Target, an HTH MarR-type domain-containing protein from Eubacteriales: MSKEMIEEIAKDFFQLMPLLKKNVIKPFEKISDALSPLQFHILLILKDKKARSMSELATEMDVLKQQLTFLTDKLADKNYIQRIPDPKDRRSIKVSITKSGLDYLKKHKRQTLNLITLKFEELSTEDLSELHLAIQSMHKIINRL

Starting design, a 63-residue minibinder: MKKSFSAFSFFEMILEDVEEILELIEELAEADEDSEESEELERELRRVIRRFMRRAVDVADFF

This is the structural model for those sequences.
Amino acid sequence: MSKEMIEEIAKDFFQLMPLLKKNVIKPFEKISDALSPLQFHILLILKDKKARSMSELATEMDVLKQQLTFLTDKLADKNYIQRIPDPKDRRSIKVSITKSGLDYLKKHKRQTLNLITLKFEELSTEDLSELHLAIQSMHKIINRL
Amino acid sequence: MKKSFSAFSFFEMILEDVEEILELIEELAEADEDSEESEELERELRRVIRRFMRRAVDVADFF
Repeated sequence: MSKEMIEEIAKDFFQLMPLLKKNVIKPFEKISDALSPLQFHILLILKDKKARSMSELATEMDVLKQQLTFLTDKLADKNYIQRIPDPKDRRSIKVSITKSGLDYLKKHKRQTLNLITLKFEELSTEDLSELHLAIQSMHKIINRL
Repeated sequence: MKKSFSAFSFFEMILEDVEEILELIEELAEADEDSEESEELERELRRVIRRFMRRAVDVADFF
């Protein structure tokens, strides 16, 4: 097996991303009251139930602290997060996820998995069997690295 | 009524990070080695890779 084949494998792996975007992700429409991608990411970070300051979130998300004001305002308005004074620094505010925010993530996870399942059900039984084996093989081989 | 699919828009953002990484790799290949431009591109590439990896891990944990 040549270095040419190894380079082709690497190229083919990354080229799966545009296919997934086009055929699995893009077909699902967003509605006007959906969370923005960065707002959704805030909830994913806070899912561990640890409070975060704006500086901590900015670092973890690689965004400007100024952007977080707008993002967190909408989440707080929806009651998905709550603001807590930082006991170590009274000039600082921390945010944490609420039960409503956790319930949103749980419901959204279920809805997202259902949509992905519907998309894959468009494939034939033969294609699904082949895809399943291919994914299983990828897992086995990548675990050897 | 259509539902909110925030996870999919976040997936799209992650895939845009991949596109940016590939673009930066190509720009870095064309820059003069050890130039100030090359050093800036390397820093930007590391930043985008770190952002991509964090986002990818967080979405994987969602499922």

The site was largely helical and hydrophobic. The binder's first helix lay against target Met17, Ile25, Pro37, Phe40 and Leu115. Its second helix and tail reached target Leu44, Glu60, Asp62 and the stretch from Leu105 to Ile116.

All structures and outcomes here were computational predictions, not laboratory measurements. Each variant was built on the baseline, the best design so far. Below, target residues are labelled as such; all others belong to the binder.

## Variant 1: positions 15 and 47

The edits were p.Leu15Tyr and p.Arg47Gln. Leu15, in the first helix, lay against target Met17 and Lys21; Arg47, in the second, formed a salt bridge with target Asp62. The variant scored below the baseline. Tyr15 kept its neighbours and added target Pro18, but neutral Gln47 only grazed the aspartate. Losing that charge pair, and another between Glu19 and target Lys21, may have contributed.

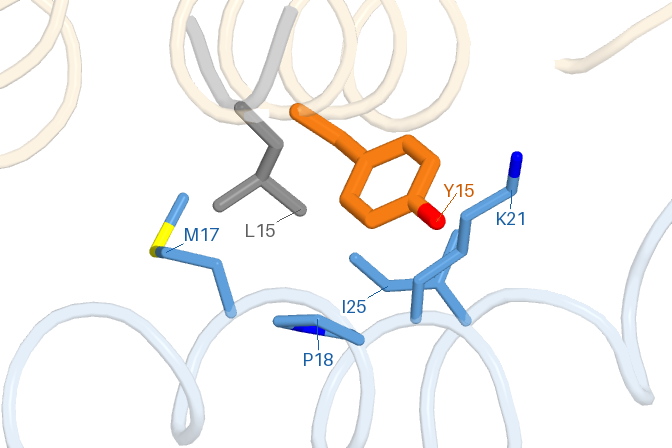
The p.Leu15Tyr edit near target Met17, Pro18 and Lys21, with the old side chain gray, the new one orange and target residues blue. In every panel, a dashed line is a polar contact in that particular model; the text counts only contacts that most of the models share.

## Variant 2: positions 6 and 57

Here p.Ser6Ala accompanied p.Val57Glu. Ser6, early in the first helix, touched target Phe40 and hydrogen-bonded to target Leu35, Tyr104 and His108. Val57, in the second helix, had no stable partner. Predicted binding was essentially unchanged. Ala6 retained only the phenylalanine contact and Glu57 engaged nothing, suggesting that the serine's hydrogen bonds were dispensable.

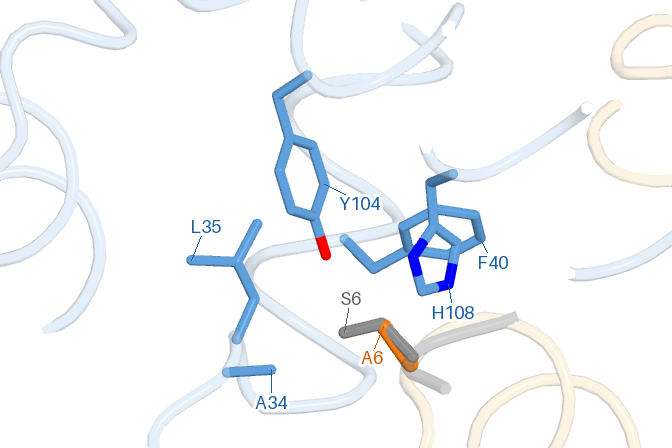
The p.Ser6Ala edit among target Leu35, Phe40, Tyr104 and His108.

## Variant 3: positions 3 and 9

This variant combined p.Lys3Gln and p.Ser9Asp. Lys3, in the opening loop, sat near the like-charged target Lys107, while helical Ser9 brushed target Leu35 and Pro37. The predicted effect was neutral. Gln3 made a backbone hydrogen bond with target Glu29, and Asp9 settled against the proline. Relieving the apparent repulsion brought no net gain in this pairing.

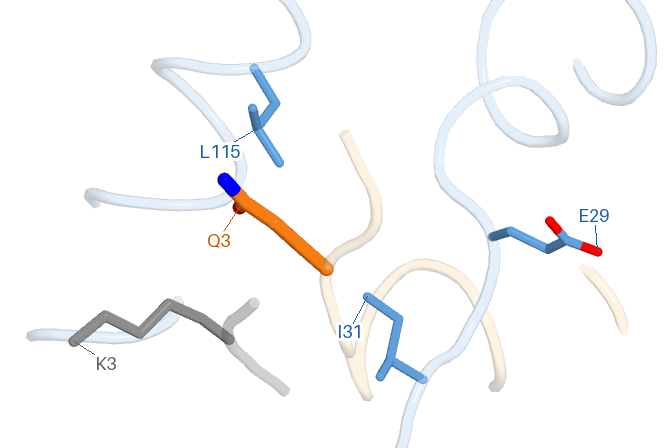
The p.Lys3Gln edit near target Glu29 and Ile31, with the old binder overlaid on the new pose.

## Variant 4: positions 10 and 61

Next came p.Phe10Gly and p.Asp61Phe. Phe10, in the first helix, contacted target Pro37, Phe40, His41 and Leu44; Asp61, late in the second, made a backbone hydrogen bond with target Lys47. The modelled interaction got weaker. Gly10 scarcely reached target Phe40, and Phe61 found no lasting partner. Removing the ring probably left a hollow, and glycine also tends to destabilize helices.

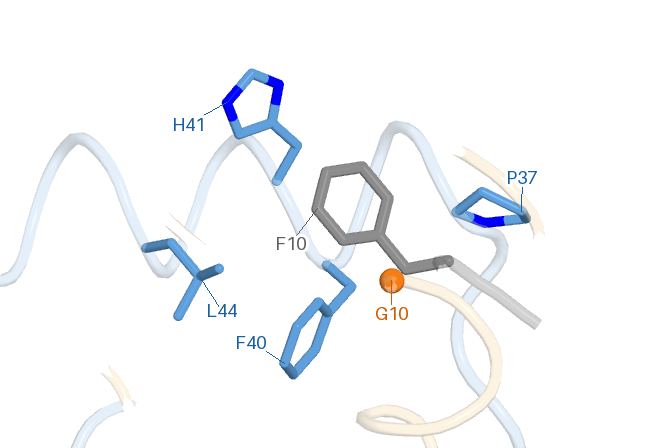
The p.Phe10Gly edit beside target Pro37, Phe40, His41 and Leu44.

## Variant 5: positions 11 and 47

The pair p.Phe11Trp and p.Arg47Asn altered a first-helix contact with target Ile25 and the salt bridge to target Asp62, respectively. Together they were predicted to weaken binding. Trp11 still met the isoleucine, whereas short, uncharged Asn47 hardly reached the aspartate. The missing bridge was again a plausible cause, though tryptophan's bulk could not be excluded.

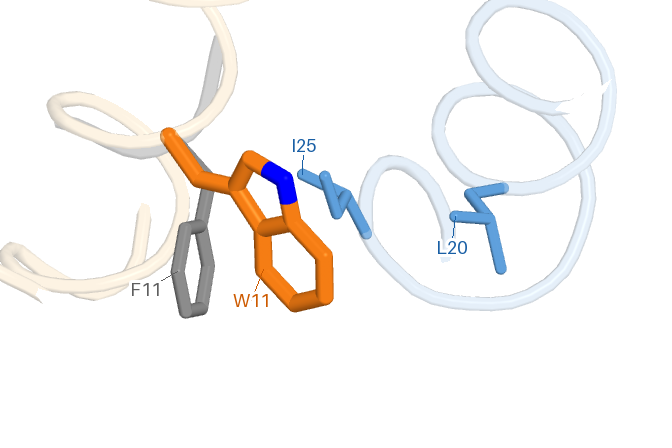
The p.Phe11Trp edit near target Leu20 and Ile25.

## Variant 6: positions 6 and 10

With p.Ser6Arg and p.Phe10Leu, both the hydrogen-bonding serine and the ring spanning target Pro37 to Leu44 were replaced. Predicted binding was weaker. The binder shifted, Arg6 held no consistent contact, and Leu10 kept only target Phe40 and His41. Phe5 and Phe8 also left target Leu115. Arginine may have been too long for the serine's space.

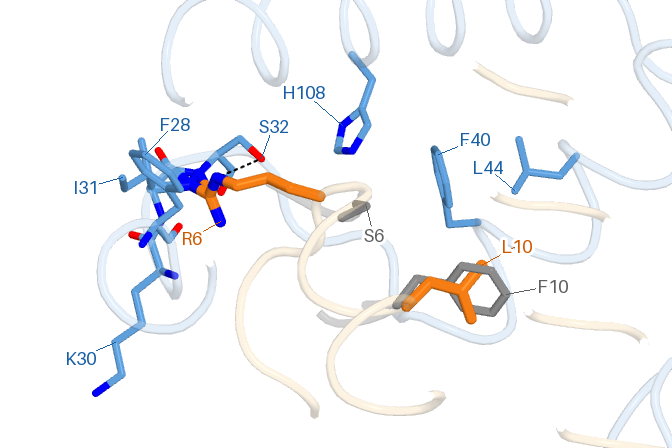
The p.Ser6Arg and p.Phe10Leu edits, with target Phe28, Ile31, Phe40, Leu44 and His108.

## Variant 7: positions 9 and 62

The edits p.Ser9Asn and p.Phe62Tyr changed a marginal residue near target Pro37 and a second-helix ring nestled among target Phe40, Leu44, Leu105, His108 and Lys109. The variant scored about level with the baseline. Asn9 touched the proline, while Tyr62 preserved the ring's packing and added hydrogen bonds to target Leu105 and Lys109. The cost of taking a hydroxyl out of water may have offset those bonds.

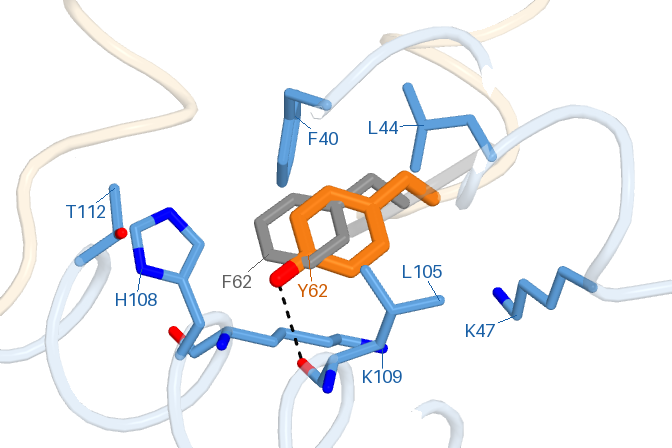
The p.Phe62Tyr edit among target Phe40, Leu44, Leu105, His108 and Lys109.

## Variant 8: positions 15 and 63

Here p.Leu15Lys was paired with p.Phe63Trp. Leu15 adjoined target Met17 and Lys21. The terminal Phe63 rested on target Thr112, Leu113 and Ile116, with a backbone hydrogen bond to target Lys109. The predicted effect was strongly negative. No reliable pose emerged, so contacts could not explain it. Repulsion between Lys15 and target Lys21, or crowding by tryptophan, remained conjectures.

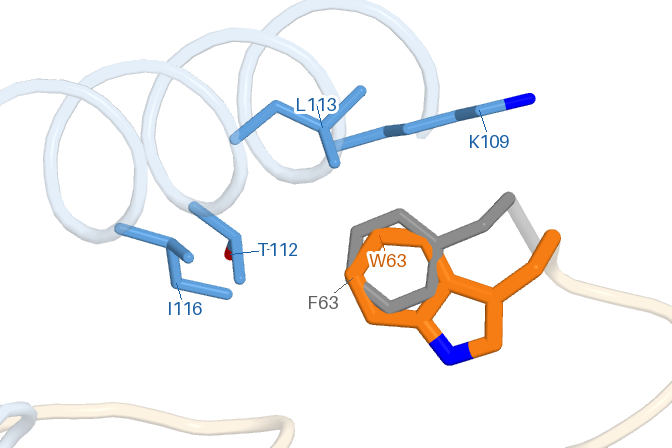
The p.Phe63Trp edit with target Lys109, Thr112, Leu113 and Ile116.

## Variant 9: positions 10 and 13

This time p.Phe10Leu came with p.Met13Leu. Phe10 and Met13, a helical turn apart, shared target Pro37, and Met13 also reached target Leu38. The modelled interaction stayed about the same. Leu10 touched only target Phe40 and His41, and Leu13 only the proline. A sizeable aliphatic group apparently sufficed at position 10, pointing toward Arg6 as the likelier problem in variant 6.

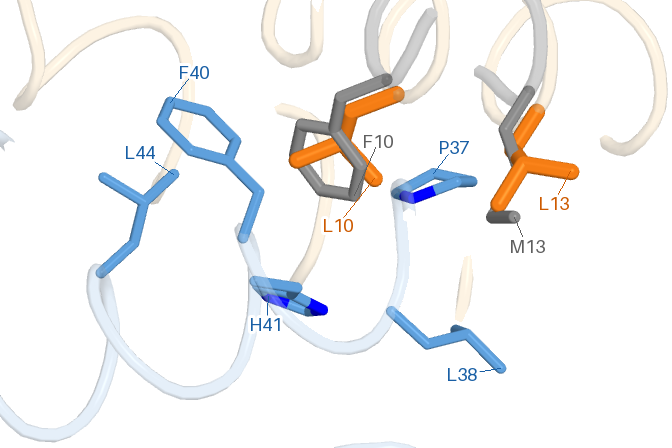
The p.Phe10Leu and p.Met13Leu edits beside target Pro37, Leu38, Phe40 and His41.

## Variant 10: positions 7 and 47

The edits were p.Ala7Leu and p.Arg47Lys. Ala7, in the first helix, sat against target Phe40 and Thr112 and made a backbone hydrogen bond with target His108; Arg47 paired with target Asp62. The result scored below the baseline. Leu7 kept the packing but lost the hydrogen bond, and Lys47 formed no bridge despite its charge. Crowding at position 7 or lysine's shorter reach could have been responsible.

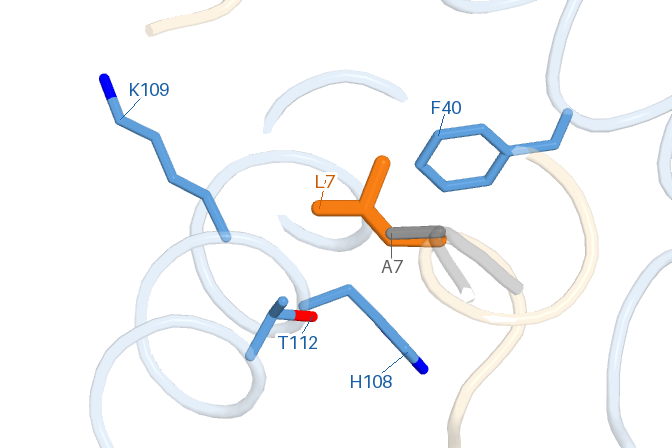
The p.Ala7Leu edit near target Phe40, His108 and Thr112.

## Variant 11: positions 6 and 7

Together, p.Ser6Leu and p.Ala7Leu enlarged neighbouring residues that touched target Phe40 and hydrogen-bonded to target His108. Predicted binding was weaker. Leu6 spread across target Leu35, Ser36, Pro37, Phe40 and Tyr104, but both positions lost their hydrogen bonds, and Phe62 left target Phe40. Since Ala6 had been tolerated without those bonds, excess bulk seemed the likelier explanation.

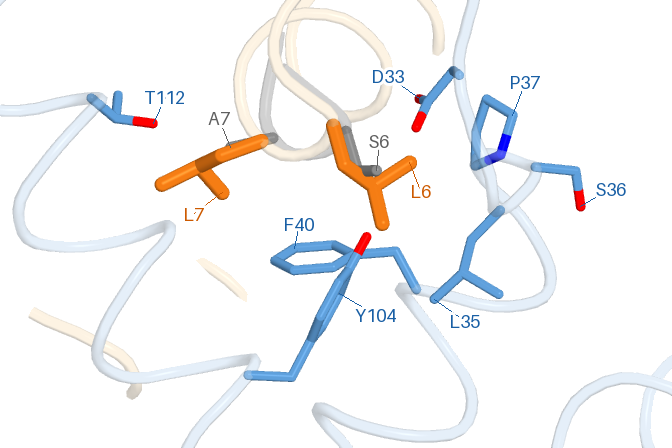
The p.Ser6Leu and p.Ala7Leu edits among target Leu35, Pro37, Phe40, Tyr104 and Thr112.

## Variant 12: positions 3 and 4

Both p.Lys3His and p.Ser4Gly lay in the opening loop. Lys3 was near target Lys107, while Ser4 touched target Ala34 and made a backbone hydrogen bond with target His108. The pair was predicted to strengthen binding and was carried forward as the new baseline.

His3 lay against target Leu35 and Ser36 and bonded backbone to backbone with target Asp33. Gly4 made only glancing contacts, but Phe5 gained a backbone hydrogen bond with target Ile31. Glycine's flexibility may have let the two loops fit together, although neither edit was tried alone.

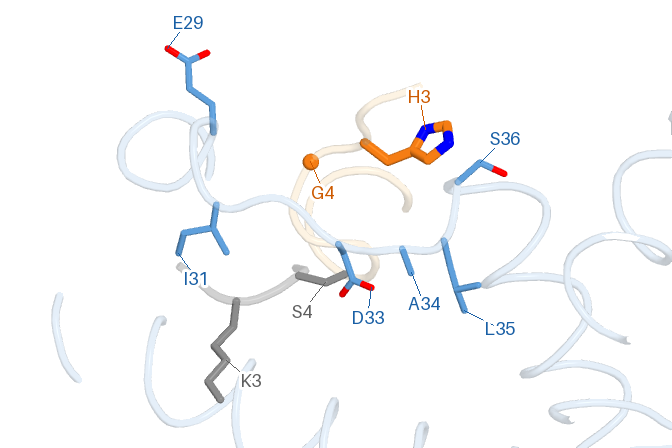
The p.Lys3His and p.Ser4Gly edits near target Ile31, Asp33, Leu35 and Ser36, with the old binder overlaid on the new pose.

## Variant 13: positions 18 and 59

Next were p.Val18Leu and p.Val59Leu, one in each helix. Val18 now touched target Phe14, and Val59 skimmed target Leu44. The modelled interaction got stronger, and both edits joined the baseline. The leucines kept the same partners, so their own contacts explained little, but Phe11 gained target Met17 and Lys21. Leucine favors helices more than valine does and may have improved how they sat.

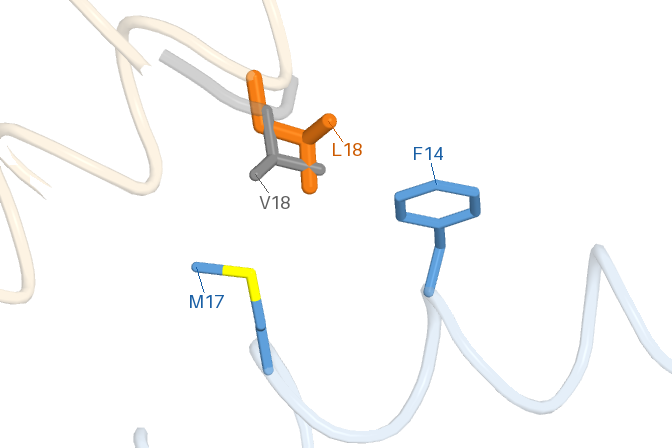
The p.Val18Leu edit near target Phe14 and Met17.

## Variant 14: positions 5 and 7

This variant carried p.Phe5Tyr and p.Ala7Ile. Loop residue Phe5 contacted target Ile31, His108, Gln111, Thr112 and Leu115, while Ala7 lay against target Phe40 and Thr112. It scored far below the baseline. Ile7 kept its contacts and added packing against target His108, but Tyr5 lost target Gln111, Thr112 and the backbone bond to target Ile31. His3 also lost its partners. The added hydroxyl or the branched isoleucine may have dislodged the loop.

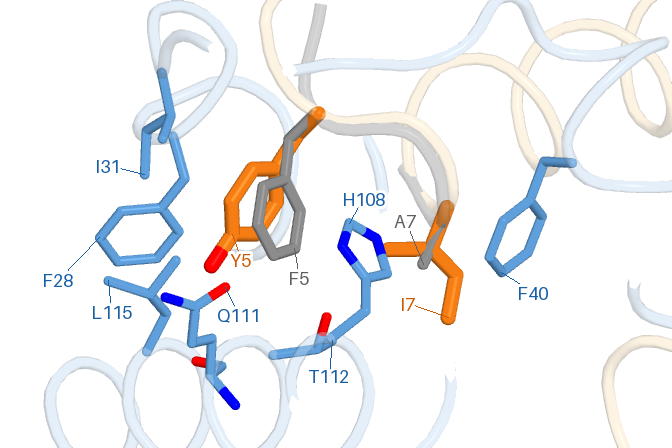
The p.Phe5Tyr and p.Ala7Ile edits among target Ile31, Phe40, His108, Thr112 and Leu115.

## Variant 15: positions 8 and 12

The edits p.Phe8Glu and p.Glu12Leu both fell in the first helix. Phe8 nestled among target Ile25, Phe28, Thr112, Leu115 and Ile116; Glu12 touched target Lys21. Predicted binding was much weaker. Leu12 stayed against the lysine, but Glu8 retained only target Ile25, and His3 again lost its contacts. Putting a carboxylate into this hydrophobic pocket was probably the main cost.

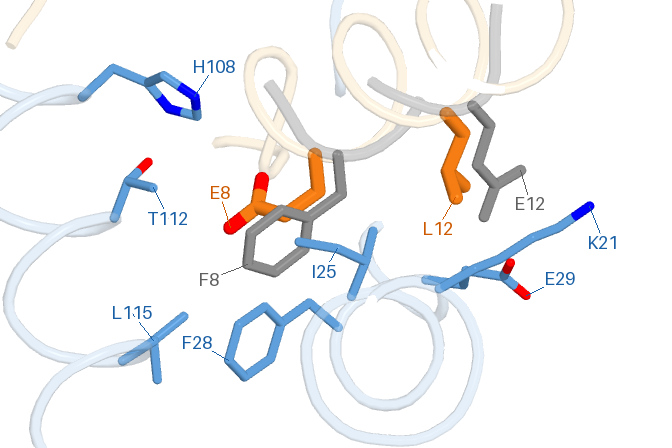
The p.Phe8Glu and p.Glu12Leu edits with target Lys21, Ile25, Phe28, Thr112 and Leu115.

## Variant 16: positions 3 and 11

Here p.His3Phe accompanied p.Phe11Gln. His3 engaged target Asp33, Leu35 and Ser36, and Phe11 now covered target Met17, Leu20, Lys21 and Ile25. The predicted effect was negative. Phe3 moved to target Lys30, Phe5 swung toward target Leu35 and Pro37, and Gln11 made only faint contacts. Both the rearranged loop and the lost hydrophobic cover could have mattered.

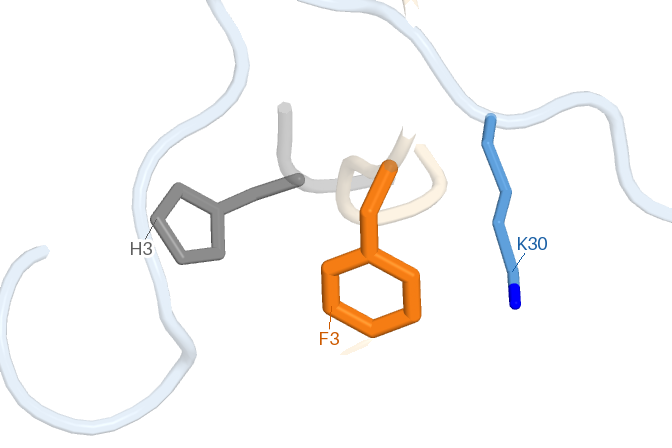
The p.His3Phe edit beside target Lys30, with the old binder overlaid on the new pose.

## Variant 17: positions 10 and 47

The pair p.Phe10Ala and p.Arg47Tyr replaced the ring against target Pro37, Phe40, His41 and Leu44 and the arginine bridging to target Asp62. The modelled interaction got far weaker. Ala10 kept only target Phe40, and Tyr47 touched the aspartate without pairing charges. Arg51 lost its bridge there too, although Arg50 gained one. Reduced packing and disturbed charge pairing probably compounded each other.

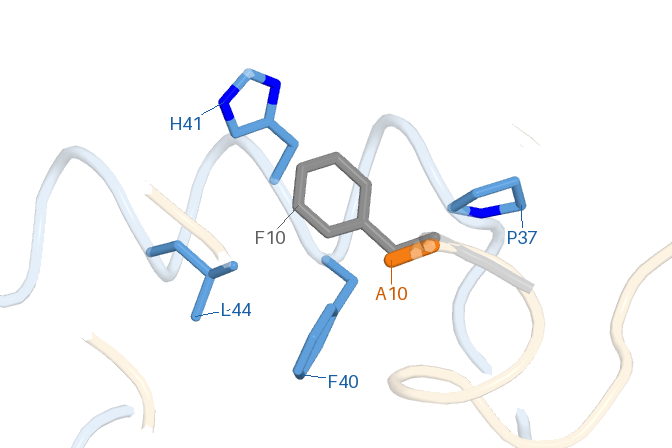
The p.Phe10Ala edit beside target Pro37, Phe40, His41 and Leu44.

## The resulting design

The best design was variant 13, carrying p.Lys3His, p.Ser4Gly, p.Val18Leu and p.Val59Leu. It scored far above the start, with a confidently predicted interface.

Final sequence: MKHGFSAFSFFEMILEDLEEILELIEELAEADEDSEESEELERELRRVIRRFMRRAVDLADFF

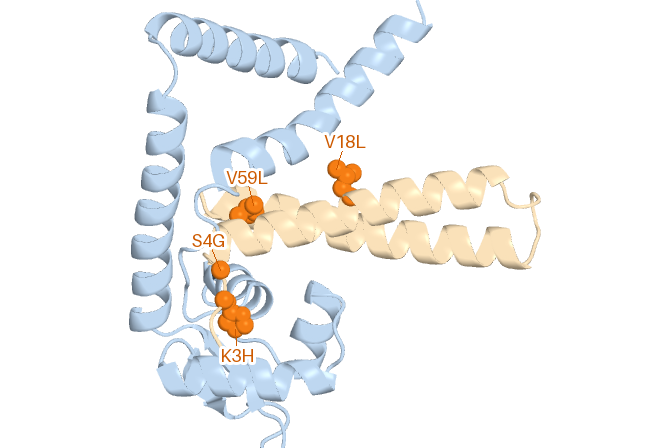
The final complex, with the target pale blue, the binder pale orange and side chains differing from the start as orange spheres.

## What the target wanted

Because edits came in pairs, single-position preferences remained inferences. The predictions favored a hydrophobic face built on Phe5, Phe8, Phe10 and Phe11, with Phe62 and Phe63 covering the target's Leu105 to Ile116 stretch. Leucine was tolerated at position 10 alongside Leu13, and tyrosine at 62. Small residues suited the area by target Phe40: serine or alanine at 6, and alanine at 7.

Around that core, the predictions favored His3 with Gly4 against the target's Ile31 to Ser36 loop, Leu18 with Leu59, and Arg47 facing target Asp62. Every variant replacing that arginine scored below its baseline, even with lysine.

The predictions argued against bulk at 6 or 7, very small residues at 10, and charged or polar ones at 8 or 11. The combinations of Lys15 with Trp63 and Tyr5 with Ile7 were also ones to avoid.